User: The target is a Fis family transcriptional regulator from Burkholderiaceae.

Target sequence: MKALYPETLDQLADRWTVLMNQLNRHEGRYHGQSYVDVAELVQQTEHIIKPDPFEQEVLQTVCRLTADGNLKMALFRLHEVIEARLERRGA

Starting nanobody, numbered sequentially: EVQLVESGGGLVQPGGSLTLSCAASGFTISSYYMAWYRQAPGKKRELVAFITPDGGSYYMDSVKGRFTISRDNAKNSVYLQMNSLRAEDTAVYYCAAFSLKLRKSSWGQGTLVTVSS

Computed backbone of the complex, before any changes:
């Protein structure tokens, strides 16, 4: 089941958690939908945070990892951006 | 008080090995993603490896096959076994804990690893 398109940092964090849990349960090759879901989360993150040049470099790395099938590393690198923005928010 | 403390850094020759340790206090690591980062002089901090709460380990390509991350939840500790060390591995190594679910993160103060002849 796909989550709704996130509009906030908290919704990105929740979507990330759901997707990472799904990937942690997989054995063997990931399904094509998993690749789509990771790519969509990257796009949603870019839309919400309006990344600075450093964050853009990280997100490019996330895209490369996704294309290479290294989805858990891709998500972990993506979480670095989300977590940093949540911390900056002063929560 | 929440704290991560790294130890085990030092001077080692190229091709040598070191084991880094990270001890957590003030919280339990069992539900956290744990990671090692490193920062070389004049460079940005970079991810080295991470380990999931259930023990799955993942590595950046620069260290894959040479480094091993592990966790021991009973000792509330995380380790980085570094083998076949190269000069470019010289950096301050930081232990980190993350839970996006809990919106929490913590960082250690770092331990210096120098790889030099």
């Amino acid at each position: 089941m796909k989550a709704l398109y996130p509009e906030t940092l908290d919704q990105l964090a929740d979507r990330w958690t759901v997707l990472m849990n799904q990937l942690n349960r997989h054995e063997g090759r990931y399904h094509g939908q998993s690749y789509v879901d990771v790519a969509e989360l990257v796009q949603q993150t870019e839309h919400i945070i309006k990344p600075d040049p450093f964050e853009q470099e990280v997100l490019q790395t996330v895209c490369r990892l996704t294309a290479d099938g290294n989805l858990k590393m891709a998500l972990f690198r993506l979480h670095e951006v989300i977590e940093a923005r949540l911390e900056r928010r002063g929560a | 008080e929440v704290q991560l403390v790294e130890s085990g850094g030092g001077l080692v020759q190229p091709g040598g090995s070191l084991t880094l340790s990270c001890a957590a206090s003030g919280f339990t690591i069992s539900s956290y993603y744990m990671a090692w980062y490193r920062q070389a002089p004049g460079k940005k901090r970079e991810l080295v490896a991470f380990i999931t709460p259930d023990g799955g380990s993942y590595y950046m390509d620069s260290v894959k096959g040479r480094f091993t991350i592990s966790r021991d939840n009973a000792k509330n500790s995380v380790y980085l076994q570094m083998n076949s060390l190269r000069a470019e591995d010289t950096a301050v190594y930081y232990c980190a804990a993350f839970s996006l679910k809990l919106r929490k993160s913590s960082w250690g103060q770092g331990t210096l690893v120098t790889v030099s002849s």

All structures and outcomes here are computed predictions, not laboratory measurements.

The binder's Phe98, in CDR3, rests against target Phe76, His79 and Glu83. Is the effect of phenylalanine 98 to lysine on affinity positive, negative, or null?

Reply: Strongly negative, by prediction. No reliable complex emerges, perhaps because this design depends on the ring's packing.

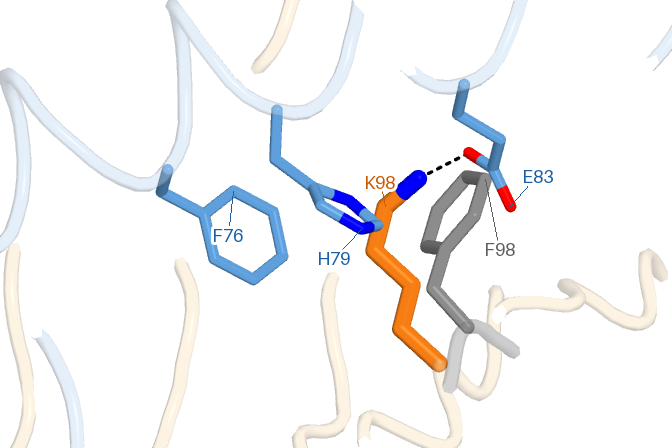
Phenylalanine 98 to lysine, old side chain gray and new orange, with target Phe76, His79 and Glu83 in blue. Here and below, any dashes link polar atoms that lie close in one sampled model; a bond that most other predictions lack is treated as absent in the text.

User: CDR1's Tyr33 contacts target Trp16, Met20, Asn24 and Phe76, CDR2's Tyr58 hydrogen-bonds to target Lys72, and CDR3's Lys101 grazes target Thr17. Would tyrosine 33 to arginine, tyrosine 58 to alanine and lysine 101 to isoleucine tighten or loosen the grip?

Reply: Loosen it greatly, as modelled, leaving no dependable placement. Removing two aromatic contacts is a plausible cause.

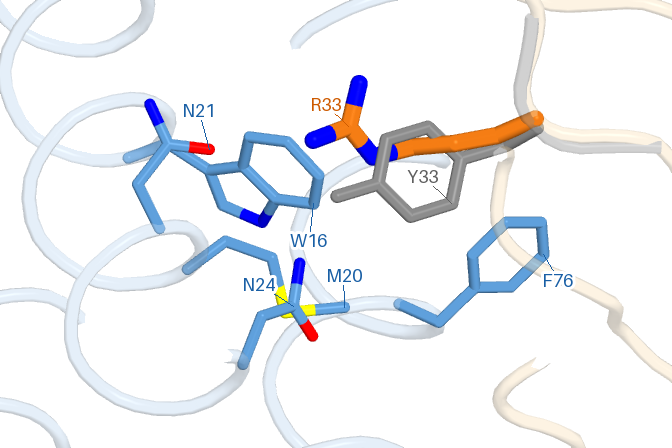
Tyrosine 33 to arginine, overlaid on the baseline pose near target Trp16, Met20 and Phe76.

User: CDR2's Phe50 meets target Met20, Lys72, Met73 and Phe76, while CDR3's Leu100 meets target Ala13, Trp16, His79, Ile82 and Glu83. Any binding benefit from phenylalanine 50 to tyrosine, tyrosine 58 to lysine and leucine 100 to tryptophan?

Reply: None. Together they're a large predicted liability, with no trustworthy docking. Bulkier rings may crowd the interface, and the lysine may repel target Lys72.

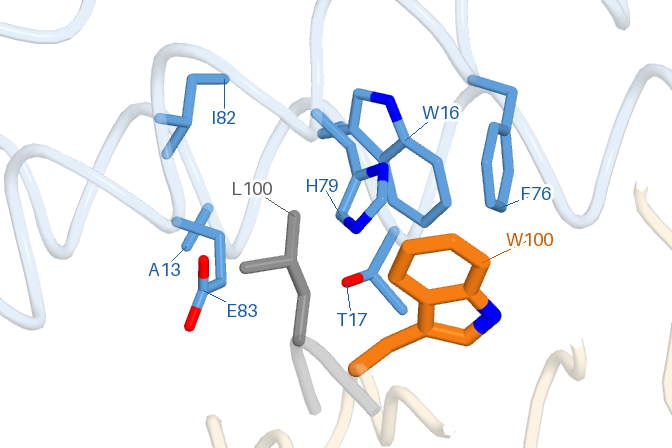
Leucine 100 to tryptophan, overlaid on the baseline pose near target Trp16, His79 and Ile82.

User: CDR3's Ser105 hydrogen-bonds to target Glu83 and Glu87. Determine whether binding rises after serine 105 to glycine.

Reply: No, predicted binding stays flat. Glycine only brushes Glu83, so those bonds seem dispensable. The baseline keeps serine.

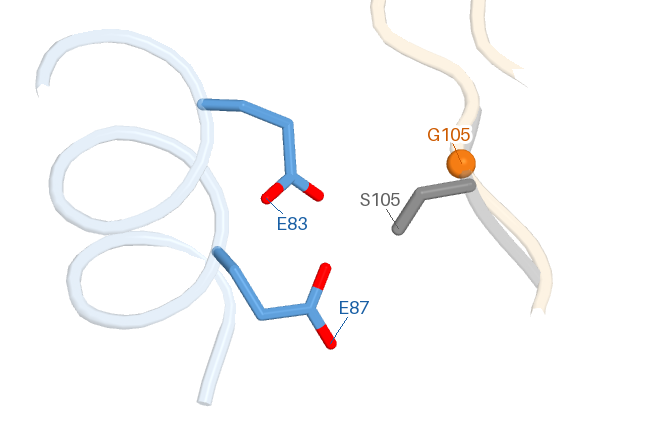
Serine 105 to glycine beside target Glu83 and Glu87.

User: Would the binder bind better or worse after phenylalanine 98 to glutamine, replacing the ring beside target Phe76?

Reply: Much worse, the prediction says. Its position becomes uncertain, again suggesting that this baseline needs the ring.

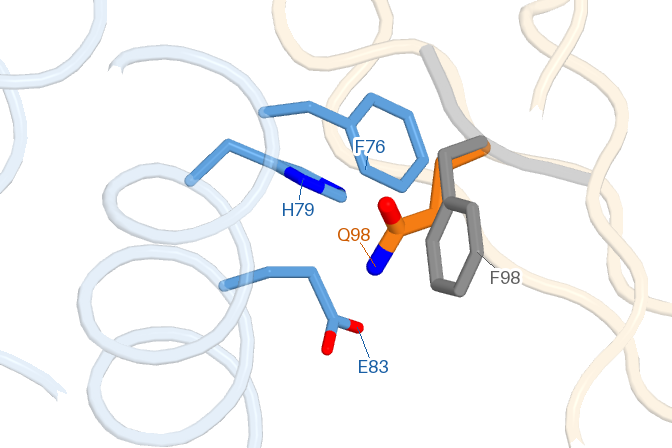
Phenylalanine 98 to glutamine, overlaid on the baseline pose near target Phe76, His79 and Glu83.

User: CDR1's Tyr32 has no lasting target contact, unlike the binder's Tyr58 and Leu100. What do tyrosine 32 to phenylalanine, tyrosine 58 to aspartate and leucine 100 to phenylalanine do to affinity?

Reply: They raise predicted affinity, and this variant becomes the baseline. Phe100 keeps leucine's contacts and adds target Leu86, Asp58 lies against target Lys72 and Met73, and Phe32 stays unengaged. Fuller hydrophobic packing and complementary charge may both help, though neither is isolated here.

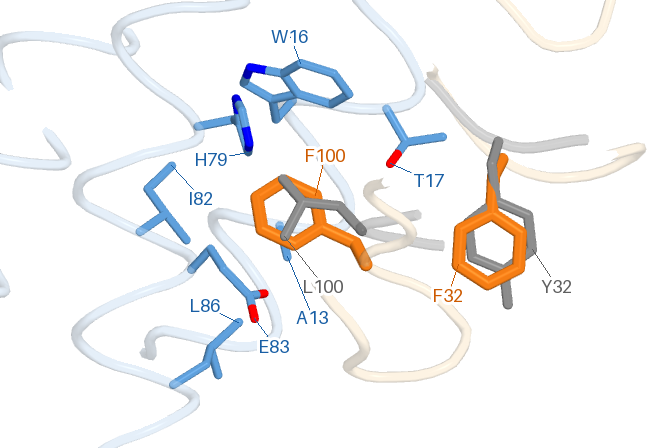
Leucine 100 to phenylalanine and tyrosine 32 to phenylalanine, with target Trp16, Ile82 and Leu86.

User: The binder's Phe98 now touches target Trp16, His79 and Glu83, and CDR3's Lys104 skims that glutamate. Is the effect of phenylalanine 98 to serine, phenylalanine 100 to arginine and lysine 104 to methionine positive, negative, or null?

Reply: Sharply negative for computed affinity. Ser98 hydrogen-bonds to target His79, Arg100 forms a salt bridge with target Asp14, and Met104 meets target Glu80. These apparently cannot replace the packing of two rings.

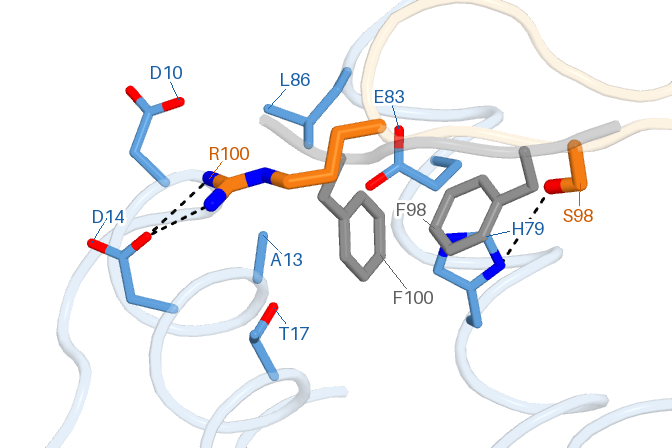
Phenylalanine 100 to arginine and phenylalanine 98 to serine, with target Ala13, Asp14 and His79.

User: On this baseline, would phenylalanine 98 to lysine, beside target Trp16 and His79, tighten or loosen the grip?

Reply: Loosen it considerably, by prediction. Lysine forms a salt bridge with target Glu83, but the binder's Ser105 loses its hydrogen bond there, and framework Tyr37 leaves target Phe76. The losses may outweigh the new charge pair.

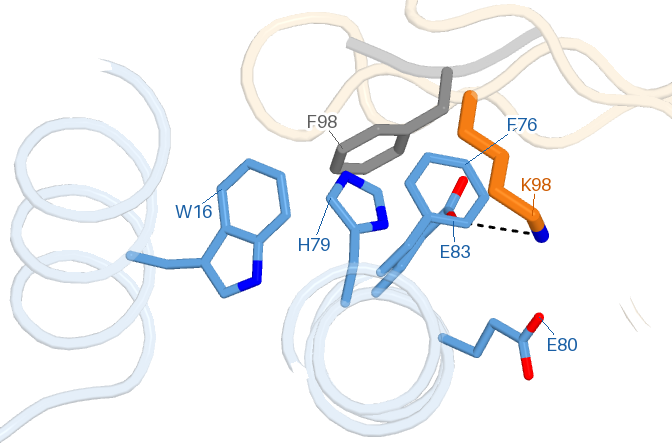
Phenylalanine 98 to lysine among target Trp16, Phe76, His79 and Glu83.

User: The binder's Tyr33 covers target Trp16, Met20 and Phe76. CDR2's Tyr59 grazes target Met73, as its Lys104 in CDR3 does target Glu83. Any benefit from tyrosine 33 to methionine, tyrosine 59 to phenylalanine and lysine 104 to arginine?

Reply: Yes, a predicted benefit, and all three join the baseline. Met33 touches target Trp16, Phe76 and His79, Arg104 makes a backbone hydrogen bond to target Glu83, and Phe59 remains peripheral. The binder's Thr52 and Asp54 gain hydrogen bonds to target Asn24, possibly because flexible methionine lets CDR2 settle closer.

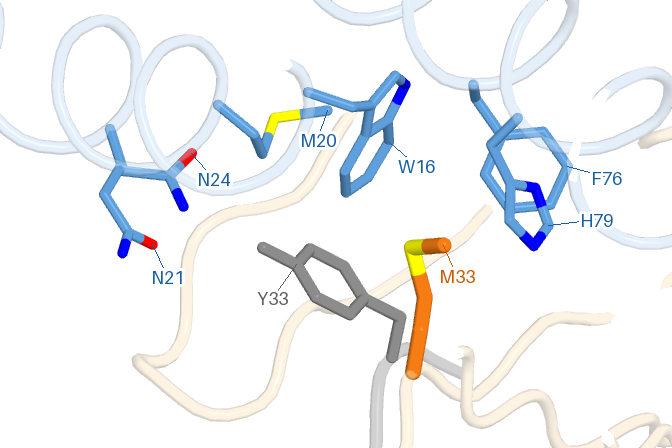
Tyrosine 33 to methionine among target Trp16, Met20, Phe76 and His79.

User: Determine whether binding rises after arginine 104 to tryptophan, at that backbone link to target Glu83.

Reply: No, modelled binding falls steeply. Tryptophan loses the bond and only skims target Glu83 and Glu87, an acidic patch that probably prefers a positive neighbour.

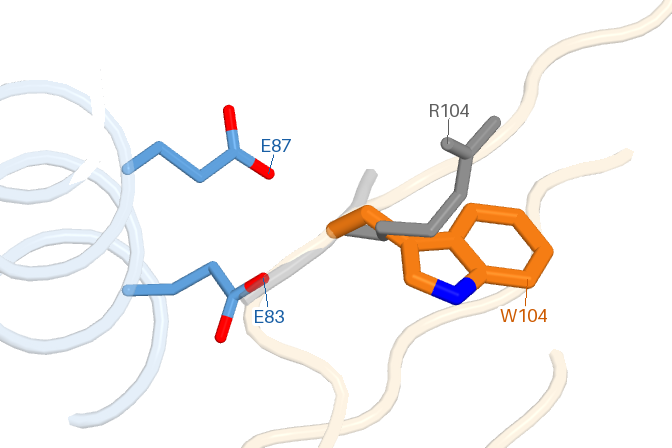
Arginine 104 to tryptophan beside target Glu83 and Glu87.

User: CDR1's Ala35 sits on target Phe76, and CDR2's Gly56 brushes target Asn24 and Lys72. Would binding be better or worse after alanine 35 to valine, glycine 56 to asparagine and phenylalanine 100 to valine?

Reply: Far worse in the prediction, with no credible complex. Valine could be too large at 35 and too small at 100.

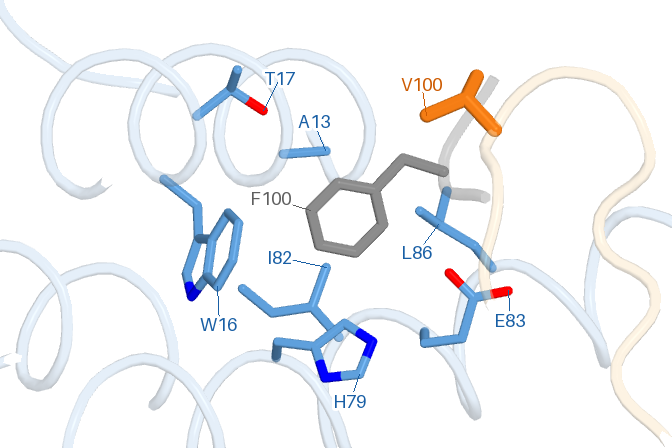
Phenylalanine 100 to valine, overlaid on the baseline pose near target Trp16, Ile82 and Leu86.

User: The binder's Met33, Asp54 and Asp58 touch target His79, Asn24 and Lys72, respectively. What do methionine 33 to tyrosine, aspartate 54 to serine and aspartate 58 to tyrosine do to affinity?

Reply: They lower expected affinity substantially. Both tyrosines regain their original contacts, but Ser54 disengages and the binder's Thr52 loses target Met20 and Asn24, suggesting a poorer CDR2 fit.

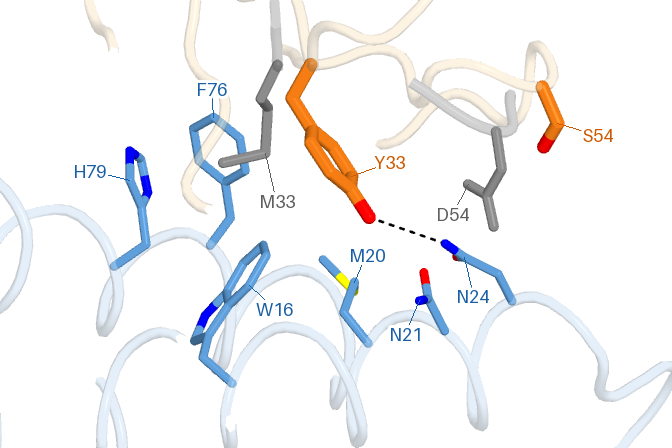
Methionine 33 to tyrosine and aspartate 54 to serine, with target Trp16, Met20 and Asn24.

User: The binder's Phe98 currently leans on target Phe76 and His79. Is the effect of phenylalanine 98 to asparagine positive, negative, or null?

Reply: Strongly negative, as computed. Asparagine keeps only His79, probably being too short to reach Phe76, and the binder's Arg104 loses its backbone bond.

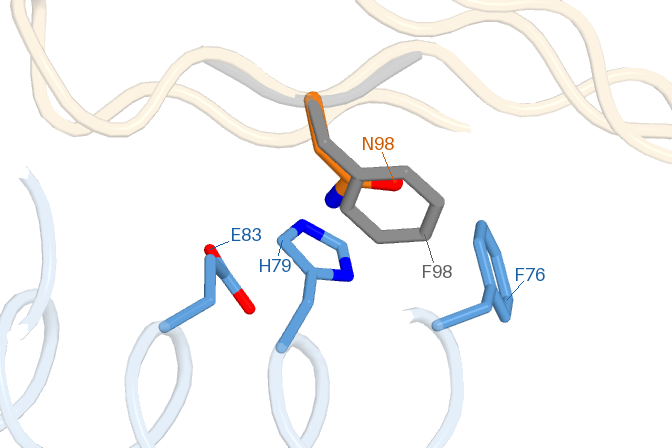
Phenylalanine 98 to asparagine near target Phe76, His79 and Glu83.

User: CDR3's Leu102 makes no consistent target contact. Would leucine 102 to isoleucine tighten or loosen the grip?

Reply: Loosen it, by prediction. Isoleucine is equally unengaged, so the contacts don't explain this.

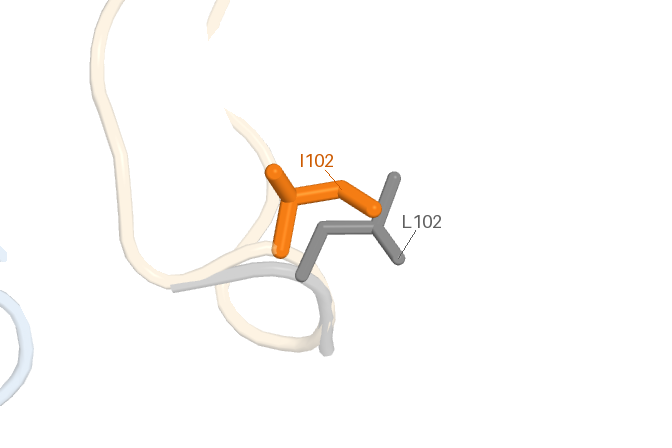
Leucine 102 to isoleucine, with no target residue close enough to show.

User: Any binding benefit from phenylalanine 98 to lysine on the current baseline, where the ring meets target Phe76 and His79?

Reply: Yes, a predicted benefit, making this the baseline. Lysine lies along target Phe76 and forms a salt bridge with target Glu83. That bridge also formed when this edit hurt the previous baseline, so the difference presumably involves the intervening edits at 33, 59 and 104. This time, the binder's Tyr37 keeps its hold on target Phe76.

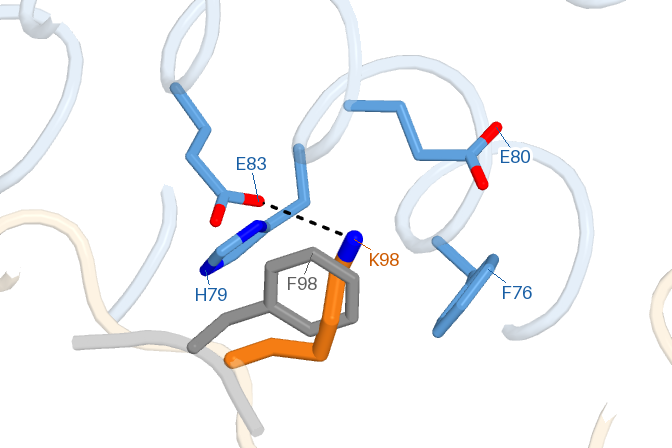
Phenylalanine 98 to lysine near target Phe76, Glu80 and Glu83.

User: CDR3's Arg103 just reaches target Gly90. Determine whether binding rises after arginine 103 to leucine.

Reply: No, it is predicted to fall. Leucine grazes target Glu87, and losing positive charge near that acidic stretch may be the cost.

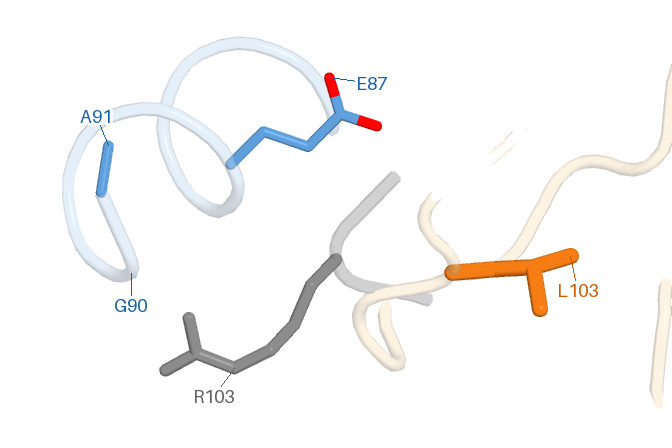
Arginine 103 to leucine near target Glu87, Gly90 and Ala91.

User: The binder's Asp58 sits against target Lys72 and Met73. Would binding be better or worse after aspartate 58 to tyrosine alone?

Reply: Much worse, as modelled, with no reliable placement. Tyrosine was accommodated in the starting design, but this baseline seems to need the smaller, acidic residue.

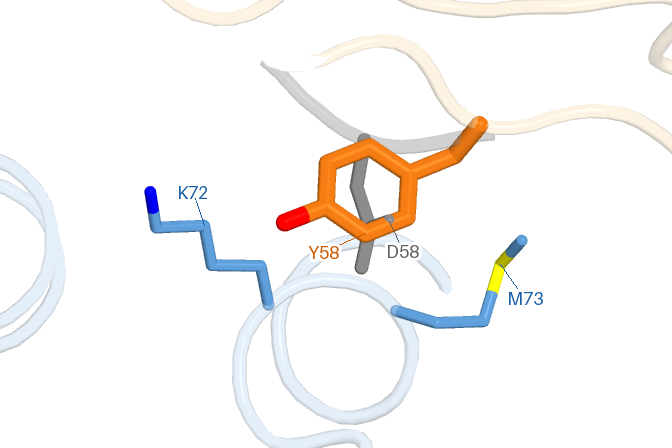
Aspartate 58 to tyrosine beside target Lys72 and Met73.

User: The binder's Asp54 bonds to target Asn24, its Phe59 skims target Met73, and its Lys98 pairs with target Glu83. What do aspartate 54 to glutamine, phenylalanine 59 to tyrosine and lysine 98 to arginine do to affinity?

Reply: They lower predicted affinity. Arg98 bridges to both target Glu80 and Glu83, and Tyr59 stays peripheral, but Gln54 loses the hydrogen bond, which may outweigh the extra bridge.

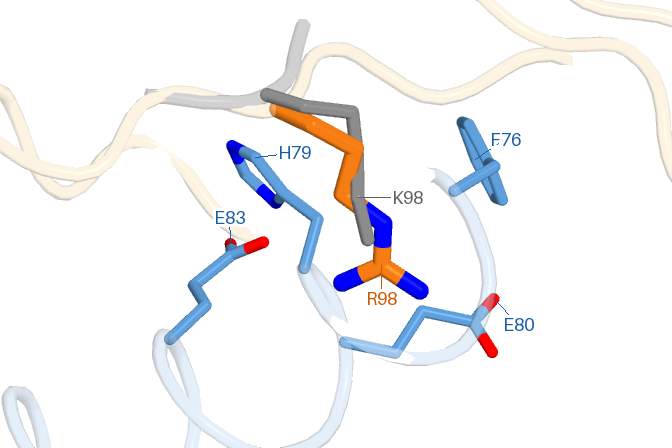
Lysine 98 to arginine near target Phe76, Glu80 and Glu83.

User: The binder's Ala35 and Lys98 both touch target Phe76. Is the effect of alanine 35 to methionine, phenylalanine 59 to leucine and lysine 98 to glutamine positive, negative, or null?

Reply: Heavily negative, by prediction. Met35 contacts Phe76, but the binder's Gln98 and Tyr37 do not, while Leu59 only brushes target Met73. Crowding and the lost salt bridge could both contribute.

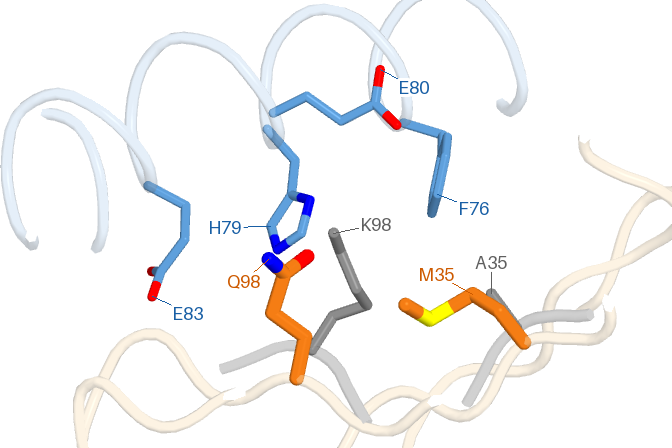
Lysine 98 to glutamine and alanine 35 to methionine, with target Phe76, His79 and Glu83.

User: Which design is best overall, and what does this target want?

Reply: The baseline carrying Phe32, Met33, Asp58, Phe59, Lys98, Phe100 and Arg104 is best, with a confidently modelled interface and far better predicted binding than the start.

Final sequence: EVQLVESGGGLVQPGGSLTLSCAASGFTISSFMMAWYRQAPGKKRELVAFITPDGGSDFMDSVKGRFTISRDNAKNSVYLQMNSLRAEDTAVYYCAAKSFKLRRSSWGQGTLVTVSS

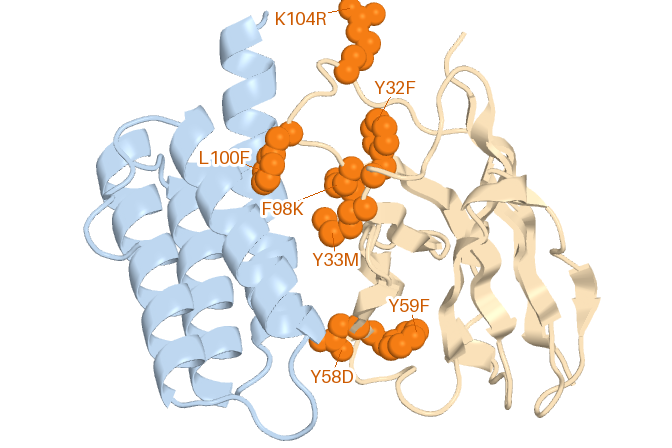
The final complex, target pale blue and binder pale orange, with side chains changed from the start as orange spheres.

The predictions favor hydrophobic cover for target Phe76, supplied by the binder's Met33, Ala35, Tyr37, Leu47 and Phe50, and a phenylalanine at 100 spanning target Trp16, Ile82 and Leu86. They favor short polar side chains at 52 and 54 for target Asn24, aspartate at 58 beside target Lys72, and positive charge at 103 and 104. Several of these preferences rest on grouped edits or contacts alone.

Binder position 98 depends on context: lysine beats phenylalanine only with Met33, Phe59 and Arg104 present. The predictions disfavor neutral polar residues at 98, restoring tyrosine at 58, tryptophan at 104 and, less certainly, extra bulk at 35.